A binder for this site on a eukaryotic glutaredoxin domain-containing protein faced a mixed chemical problem: a patch of aromatic and other nonpolar side chains lay among positively charged ones, and much of the surface consisted of loops. All structures and binding outcomes described here came from computational prediction rather than measurement.

Target sequence: MSSSQAMMRVQQLISSAFVVVFSKSWCPFCDRVKHIFRTLGVSIKVVELNEEKDGSAMQTALYELTRQRTVPNVFINGQHLGGCDQVMELERKGALKKLLEPVLTA

Starting minibinder, 87 residues: EEEEDYYYISPSKMLKYYAMEIKEYLKDEEADKELERILEKLKNNPDKYKEVFKEFSRVYDKYSEKVEEEPSEDLLYALKYLKKILQ

Predicted starting complex, target first:
């Protein structure tokens, strides 16, 4: 997959769901983030980069878009939220529920 | 900044994460065989965290010399985390 194809794929996935988590299936920080959203009752789109054919190129594209090189890499409503630390901080403050309100009130 | 207590990840989970990141980085069949043997050792001896950490790191050292790519930030983070919690 070319770098432009990986970028297009990543951008399509970012807009494919309200919450999108780019992940690696063995990463415990990714597991923590998934748990946080699921405990709140929110459906998430999980993209396991280690299971993607061109996951390495996709992670490079994510870096170009966000300047974040690590997983988990979280997007809400098409906007980059950050990684595990950012999700945990927002949860601790009660602010994560506010960002998720459009999908929690239905 | 302080880490939150409720964000606990066991040494065993972090060691598995480290091994998998090494495996992804090295992409070497012989390294994979060594890593799987050490993972089995961890499964059977869950209290031997420091020894297992050293063994994974030896596999990394042995095979990484021929790898042109830089190690991922995920791998480097796993290493830093394990050094912190295992001394």
């Amino acid at each position: 997959m070319s770098s432009s194809q990986a970028m297009m794929r990543v951008q399509q996935l970012i807009s494919s769901a309200f919450v999108v988590v780019f992940s690696k299936s063995w990463c415990p920080f990714c597991d923590r983030v998934k748990h946080i959203f699921r405990t709140l009752g929110v459906s998430i789109k999980v993209v396991e980069l280690n299971e993607e054919k061109d996951g390495s190129a996709m992670q490079t594209a994510l870096y170009e878009l966000t300047r974040q090189r690590t997983v988990p890499n979280v997007f809400i409503n098409g906007q980059h939220l950050g990684g595990c630390d950012q999700v945990m901080e927002l949860e601790r403050k009660g602010a994560l529920k506010k960002l998720l309100e459009p999908v929690l009130t239905a | 900044e302080e880490e939150e207590d409720y964000y606990y990840i066991s040494p065993s989970k972090m060691l598995k994460y480290y091994a998998m990141e090494i495996k992804e980085y090295l992409k070497d069949e012989e390294a994979d065989k060594e890593l799987e043997r050490i993972l089995e050792k961890l499964k059977n001896n869950p209290d031997k965290y420091k020894e297992v950490f050293k063994e994974f790191s030896r596999v990394y050292d042995k095979y990484s010399e021929k790898v042109e790519e830089e190690p991922s930030e995920d791998l480097l983070y796993a290493l830093k985390y394990l050094k912190k919690i295992l001394q």

Initially, binder helix 2 lay over the target's nonpolar patch of Trp26, Cys27, Pro28 and Phe29. Helix 1 reached target Arg32, and helix 5 met the target loop from Arg69 to Val71. Each round modified the best design so far.

## Round 1: position 73

Changing binder glutamate 73 to aspartate in helix 5 was computed to be about neutral. The shorter acid still packed against target Arg69 and formed a salt bridge with it, suggesting that either length could serve. The starting design was retained.

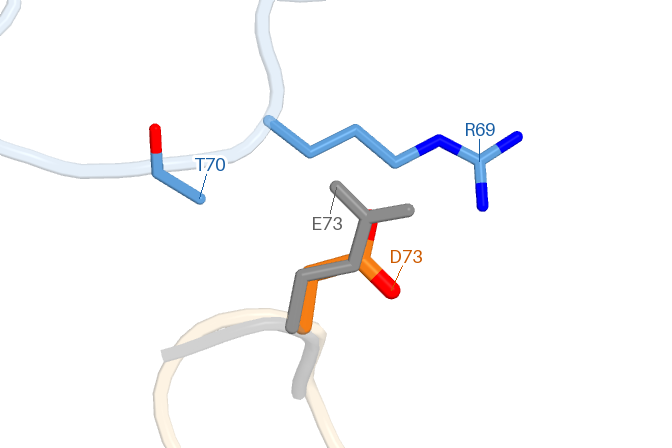
Glutamate 73 to aspartate beside target Arg69 and Thr70, with the old side chain gray, the new one orange and target residues blue. In every panel, a dashed line is a polar contact in that particular model; some don't hold up in repeat predictions, and the text doesn't count them.

## Round 2: positions 7 and 74

Binder tyrosine 7 to phenylalanine (helix 1) with aspartate 74 to valine (helix 5) had a large negative predicted effect, leaving no reliable binding arrangement. Tyr7 had rested on target Arg32. Asp74 had formed a salt bridge with target Lys24, packed against Thr70, and hydrogen-bonded to Gln59 and the Val71 backbone. Valine cannot supply those polar interactions, a plausible cause, although neither substitution was isolated.

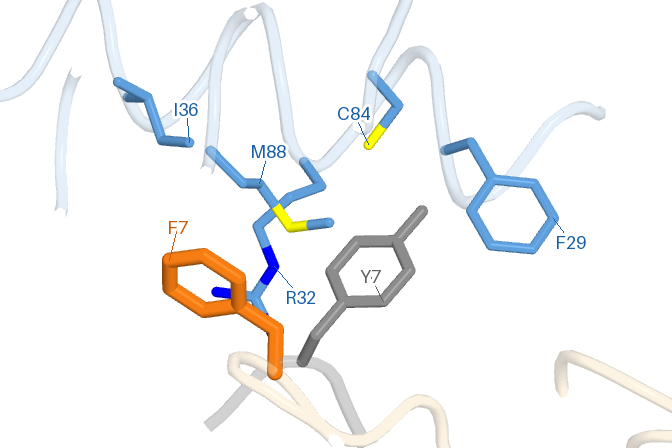
Tyrosine 7 to phenylalanine near target Phe29, Arg32 and Met88.

## Round 3: position 17

Binder tyrosine 17 to valine, in helix 2, was expected to hurt greatly. The tyrosine had spanned target Trp26, Cys27, Pro28 and Phe29, and without it the binder's placement became uncertain. A small branched side chain probably could not cover this patch as a ring did.

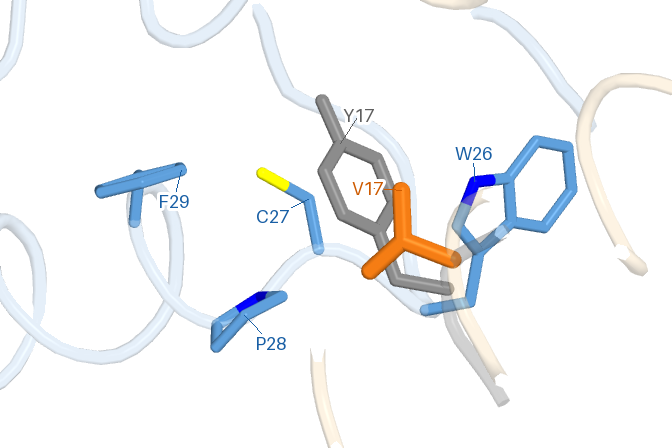
Tyrosine 17 to valine at target Trp26, Cys27, Pro28 and Phe29.

## Round 4: positions 9 and 77

The predicted effect of binder isoleucine 9 to phenylalanine (helix 1) with tyrosine 77 to arginine (helix 5) was positive. Phe9 preserved packing against target Pro28 and Phe29 and extended it to Arg32. Arg77 still lay against target Phe29 and added a hydrogen bond to the Val71 backbone, as suits a long side chain tipped with donors. Elsewhere, binder Met14 gained contact with target Pro28, while binder Glu21 lost its hydrogen bond to target Trp26. Either substitution could explain the gain, and both were carried forward.

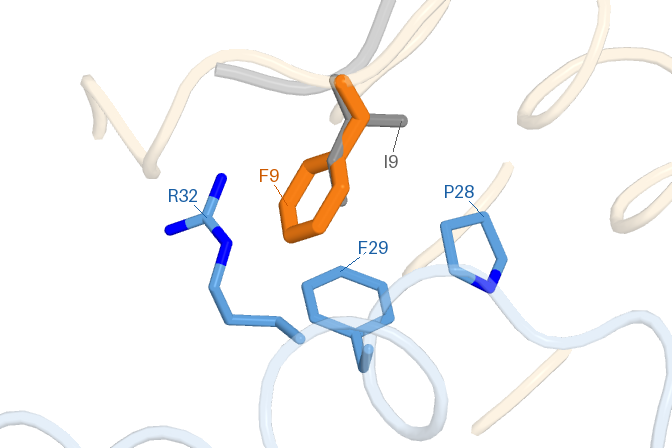
Isoleucine 9 to phenylalanine beside target Pro28, Phe29 and Arg32.

## Round 5: positions 14, 21 and 74

Binder methionine 14 to isoleucine and glutamate 21 to tryptophan, both in helix 2, together with aspartate 74 to leucine, were computed to be strongly unfavorable. No dependable complex emerged. Met14 had covered target Pro28 and Phe29, and both acids had paired with target Lys24. Replacing two of that lysine's partners with nonpolar groups may have contributed.

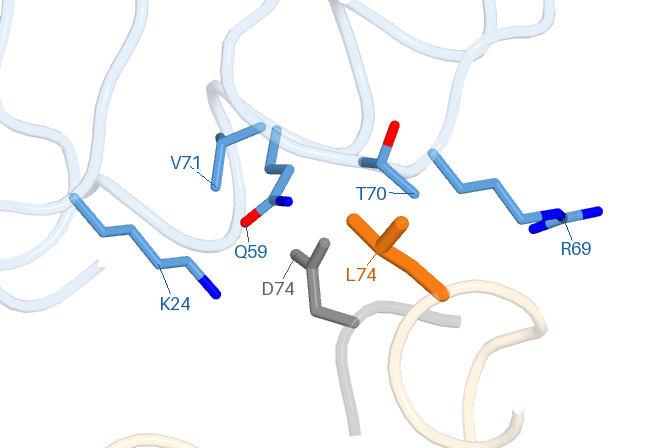
Aspartate 74 to leucine, overlaid on the earlier pose, near target Lys24, Gln59, Thr70 and Val71.

## Round 6: position 21

On its own, binder glutamate 21 to glutamine had a strongly negative predicted effect. Glu21 had formed a salt bridge with target Lys24, and the variant could not be positioned reliably. Because glutamine is similar in size but neutral, the charge appeared to be what mattered.

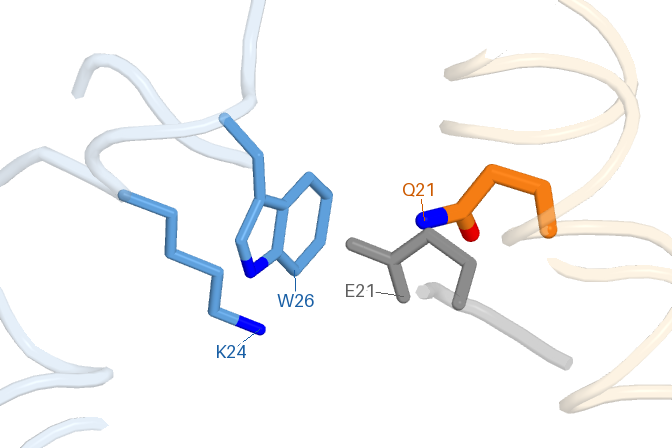
Glutamate 21 to glutamine beside target Lys24 and Trp26.

## Round 7: positions 7, 17 and 73

Combining binder tyrosine 7 to isoleucine, tyrosine 17 to valine and glutamate 73 to glutamine was expected to hurt substantially. Ile7 only grazed target Arg32, whereas tyrosine had packed against it and Met88. Val17 retained target Trp26 and Pro28 but lost Cys27 and Phe29, and Gln73 touched target Arg69 without a salt bridge. Contacts gained elsewhere, including hydrogen bonds to target Trp26 and Gln59, evidently did not compensate.

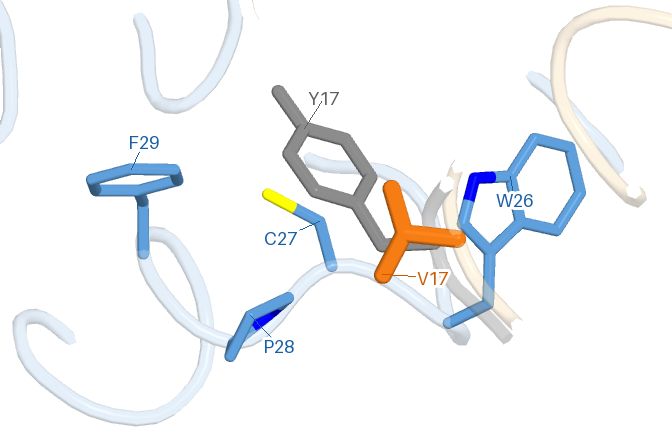
Tyrosine 17 to valine against target Trp26 through Phe29.

## Round 8: positions 21, 73 and 77

Binder glutamate 21 to proline, glutamate 73 to lysine and arginine 77 to threonine were together computed to be highly unfavorable, and the binding geometry was unresolved. The acids paired with target Lys24 and Arg69 were gone, as was the arginine that reached target Val71. Proline may also have disrupted helix 2, and lysine may have repelled target Arg69.

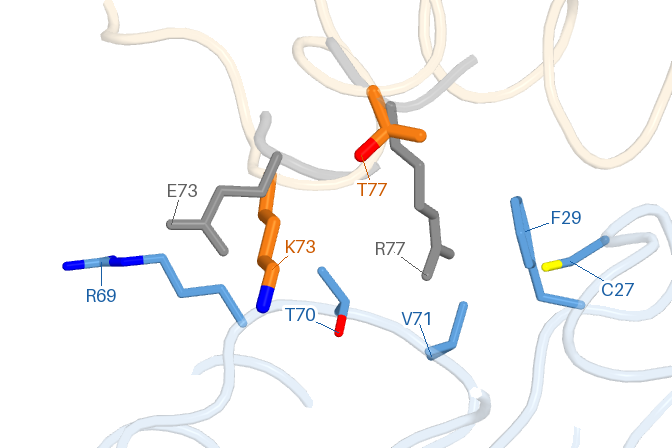
Arginine 77 to threonine and glutamate 73 to lysine, overlaid on the earlier pose, near target Phe29, Arg69 and Val71.

## Round 9: positions 13, 17 and 20

A large negative effect was predicted for three substitutions in binder helix 2: lysine 13 to valine, tyrosine 17 to valine and methionine 20 to tryptophan. Lys13 had only brushed target Pro28 and Asp31, while Met20 had leaned on target Trp26. The variant had no trustworthy placement, which Val17 alone had already caused in round 3, so the other two could not be judged.

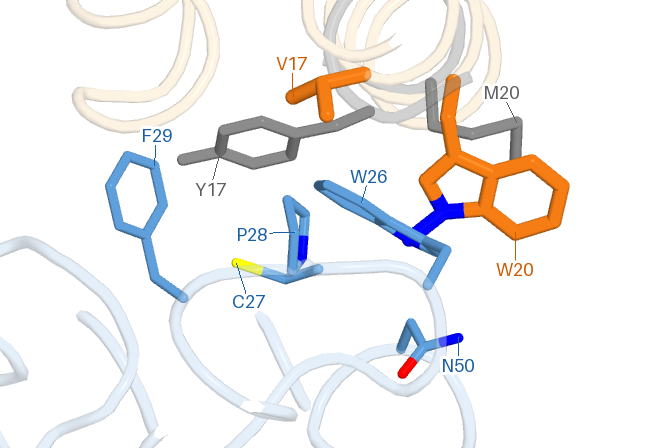
Tyrosine 17 to valine and methionine 20 to tryptophan near target Trp26 through Phe29 and Asn50.

## Round 10: positions 17 and 77

Binder tyrosine 17 to asparagine with arginine 77 to isoleucine was expected to hurt severely, and the modelled complex was uncertain. Small, polar asparagine seemed poorly suited to the target's nonpolar patch, and an isoleucine side chain cannot hydrogen-bond to the backbone of target Val71.

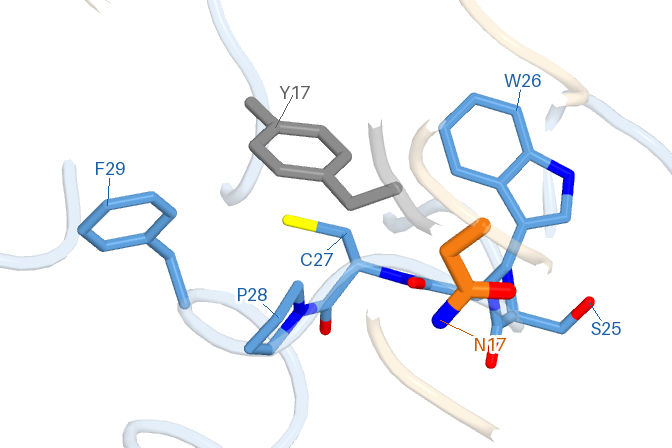
Tyrosine 17 to asparagine, overlaid on the earlier pose, near target Ser25 through Phe29.

## Round 11: positions 8, 13 and 17

The predicted effect of binder tyrosine 8 to aspartate (helix 1), lysine 13 to tryptophan and tyrosine 17 to lysine was strongly negative. No convincing arrangement remained. Tyr8 had made a backbone hydrogen bond with target Arg32. Exchanging the ring at binder position 17 for a flexible, charged side chain was a likely contributor, though not an isolated one.

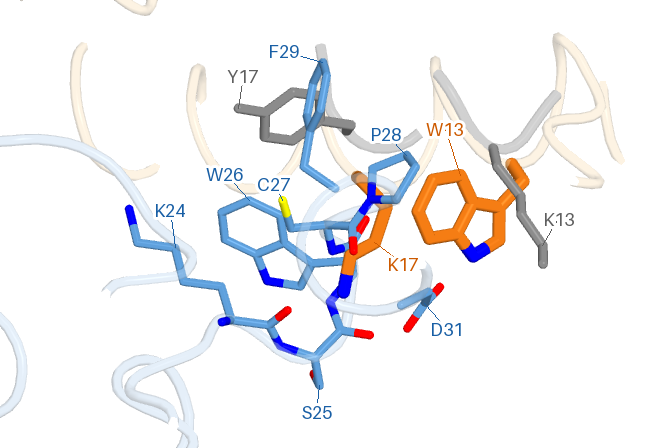
Tyrosine 17 to lysine and lysine 13 to tryptophan, overlaid on the earlier pose, near target Lys24 through Phe29 and Asp31.

## Round 12: position 8

Binder tyrosine 8 to phenylalanine was expected to help and was carried forward. In place of the backbone hydrogen bond with target Arg32, Phe8 packed against target Asp31, Arg32 and His35. Removing the hydroxyl may have let the ring settle along that helix. Binder Glu4 also gained a salt bridge with target Arg32, and binder Glu21 recovered its hydrogen bond to target Trp26.

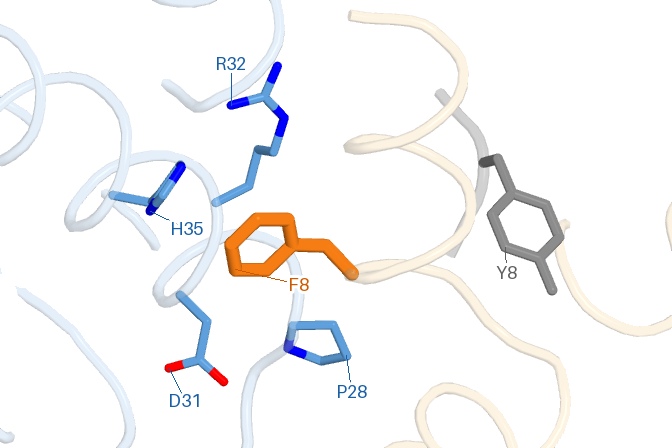
Tyrosine 8 to phenylalanine near target Asp31, Arg32 and His35, with the old binder overlaid on the new pose.

## Round 13: positions 4 and 38

Little change was predicted for binder glutamate 4 to tyrosine (helix 1) with isoleucine 38 to leucine (helix 3), and the pair was not adopted. Neither new residue touched the target consistently. The salt bridge from binder Glu4 to target Arg32 was lost, suggesting that it was dispensable.

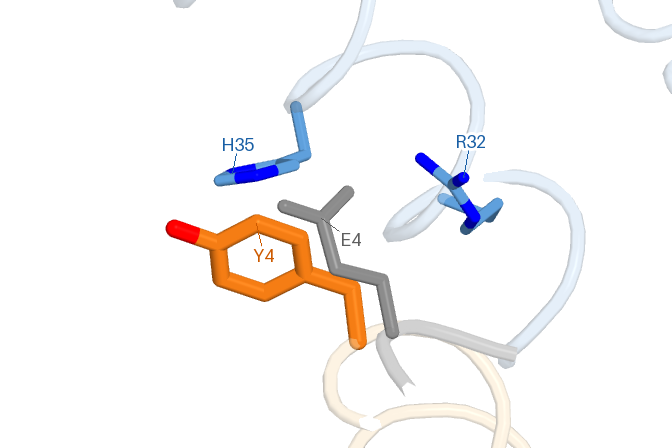
Glutamate 4 to tyrosine near target Arg32 and His35.

## Round 14: position 17

Changing binder tyrosine 17 to phenylalanine was computed to be roughly neutral. Phe17 still covered target Trp26 through Phe29, although binder Arg77 lost its hydrogen bond to target Val71. Set against round 3, this implied that the ring mattered more than the hydroxyl. The best design so far kept Tyr17.

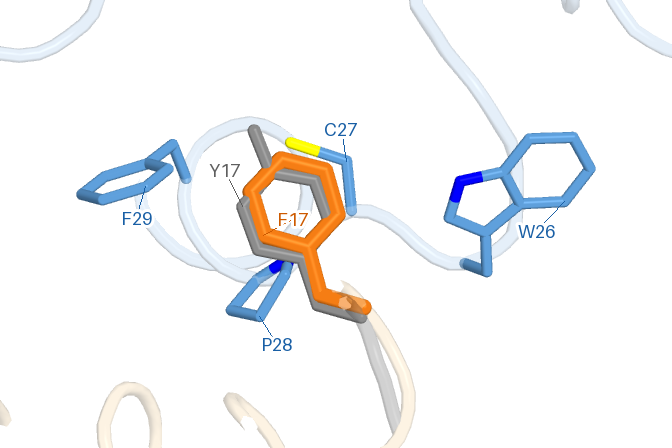
Tyrosine 17 to phenylalanine at target Trp26 through Phe29.

## Round 15: positions 8 and 77

Binder phenylalanine 8 to leucine with arginine 77 to lysine had a large negative predicted effect. Lys77 reproduced arginine's contacts with target Phe29, Thr70 and the Val71 backbone, but Leu8 no longer engaged the target steadily. The links from binder Glu4 to target Arg32 and binder Glu21 to target Trp26 also disappeared. The contacts pointed to the missing ring, without excluding a cost from lysine.

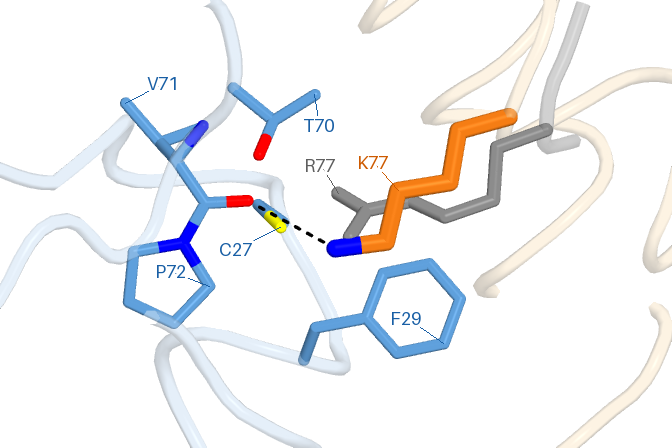
Arginine 77 to lysine near target Phe29, Thr70 and Val71.

## Round 16: position 73

Binder glutamate 73 to serine was computed to be very unfavorable. Serine merely skimmed target Arg69 and Thr70, giving up the packing and salt bridge with Arg69, and binder Glu4 lost its pairing with target Arg32. Since aspartate had been tolerated, this position appeared to need an acid.

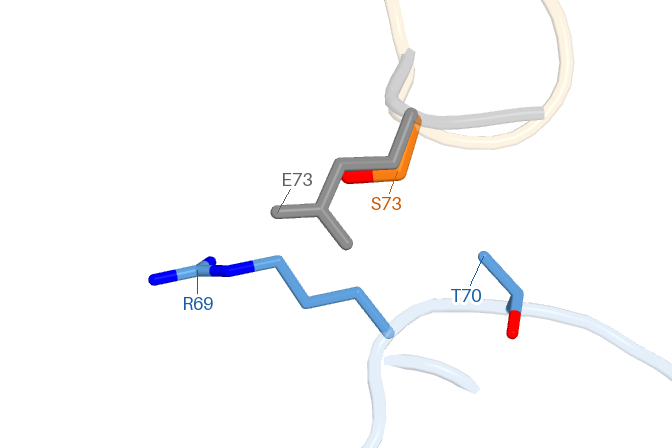
Glutamate 73 to serine beside target Arg69 and Thr70.

## Round 17: positions 4, 29 and 81

Together, binder glutamate 4 to tyrosine, glutamate 29 to proline (helix 3) and tyrosine 81 to phenylalanine (helix 5) were computed to be favorable and were kept. Phe81 packed against target Phe29, which tyrosine had scarcely reached in the preceding design. Binder Tyr4 and Pro29 made no lasting target contact, and target Arg32 now paired with binder Asp5 instead of Glu4. Closer aromatic packing was a plausible explanation, but it was not isolated, and the contacts revealed no role for the proline.

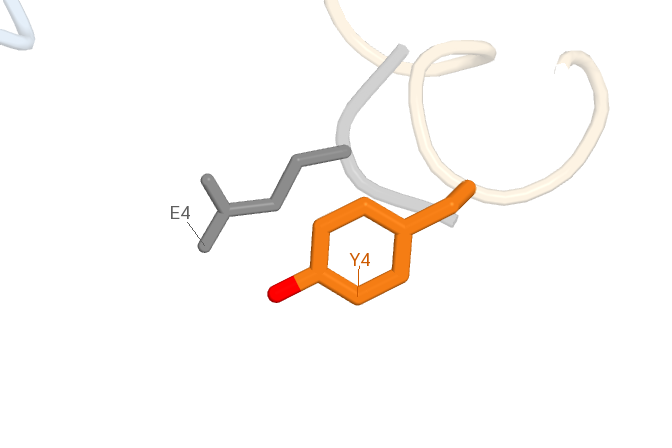
Glutamate 4 to tyrosine, with the old binder overlaid on the new pose and no target residue close enough to draw.

## What the predictions favored

The round 17 design was the best overall, with a confidently modelled interface and a large predicted improvement over the start. It carried the new binder residues Tyr4, Phe8, Phe9, Pro29, Arg77 and Phe81.

Final sequence: EEEYDYYFFSPSKMLKYYAMEIKEYLKDPEADKELERILEKLKNNPDKYKEVFKEFSRVYDKYSEKVEEEPSEDLLRALKFLKKILQ

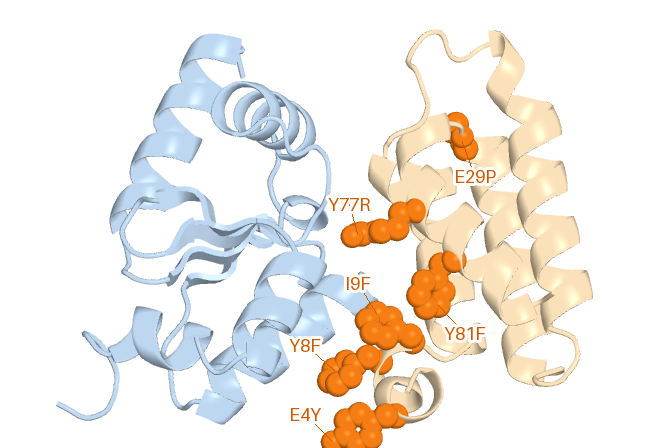
The final complex, with the target pale blue, the binder pale orange and side chains that differ from the start as orange spheres.

The predictions favored aromatic coverage of the target's nonpolar patch. Binder position 17 called for a ring, either tyrosine or phenylalanine, and position 8 did best with phenylalanine against target Asp31, Arg32 and His35. Binder Phe9, Arg77 and Phe81 gathered around target Phe29, with Arg77 also reaching the Val71 backbone, although each was introduced only in combination. Binder Met14 and Met20 completed the nonpolar cover.

Around that patch, the predictions favored acids facing the target's positive charges: binder Glu21 and probably Asp74 toward target Lys24, and glutamate or aspartate at binder position 73 toward target Arg69. They argued against removing the ring at binder position 17 or the charge at 21 or 73 and, on evidence from combined substitutions only, against nonpolar residues at 74 or nonaromatic ones at 8.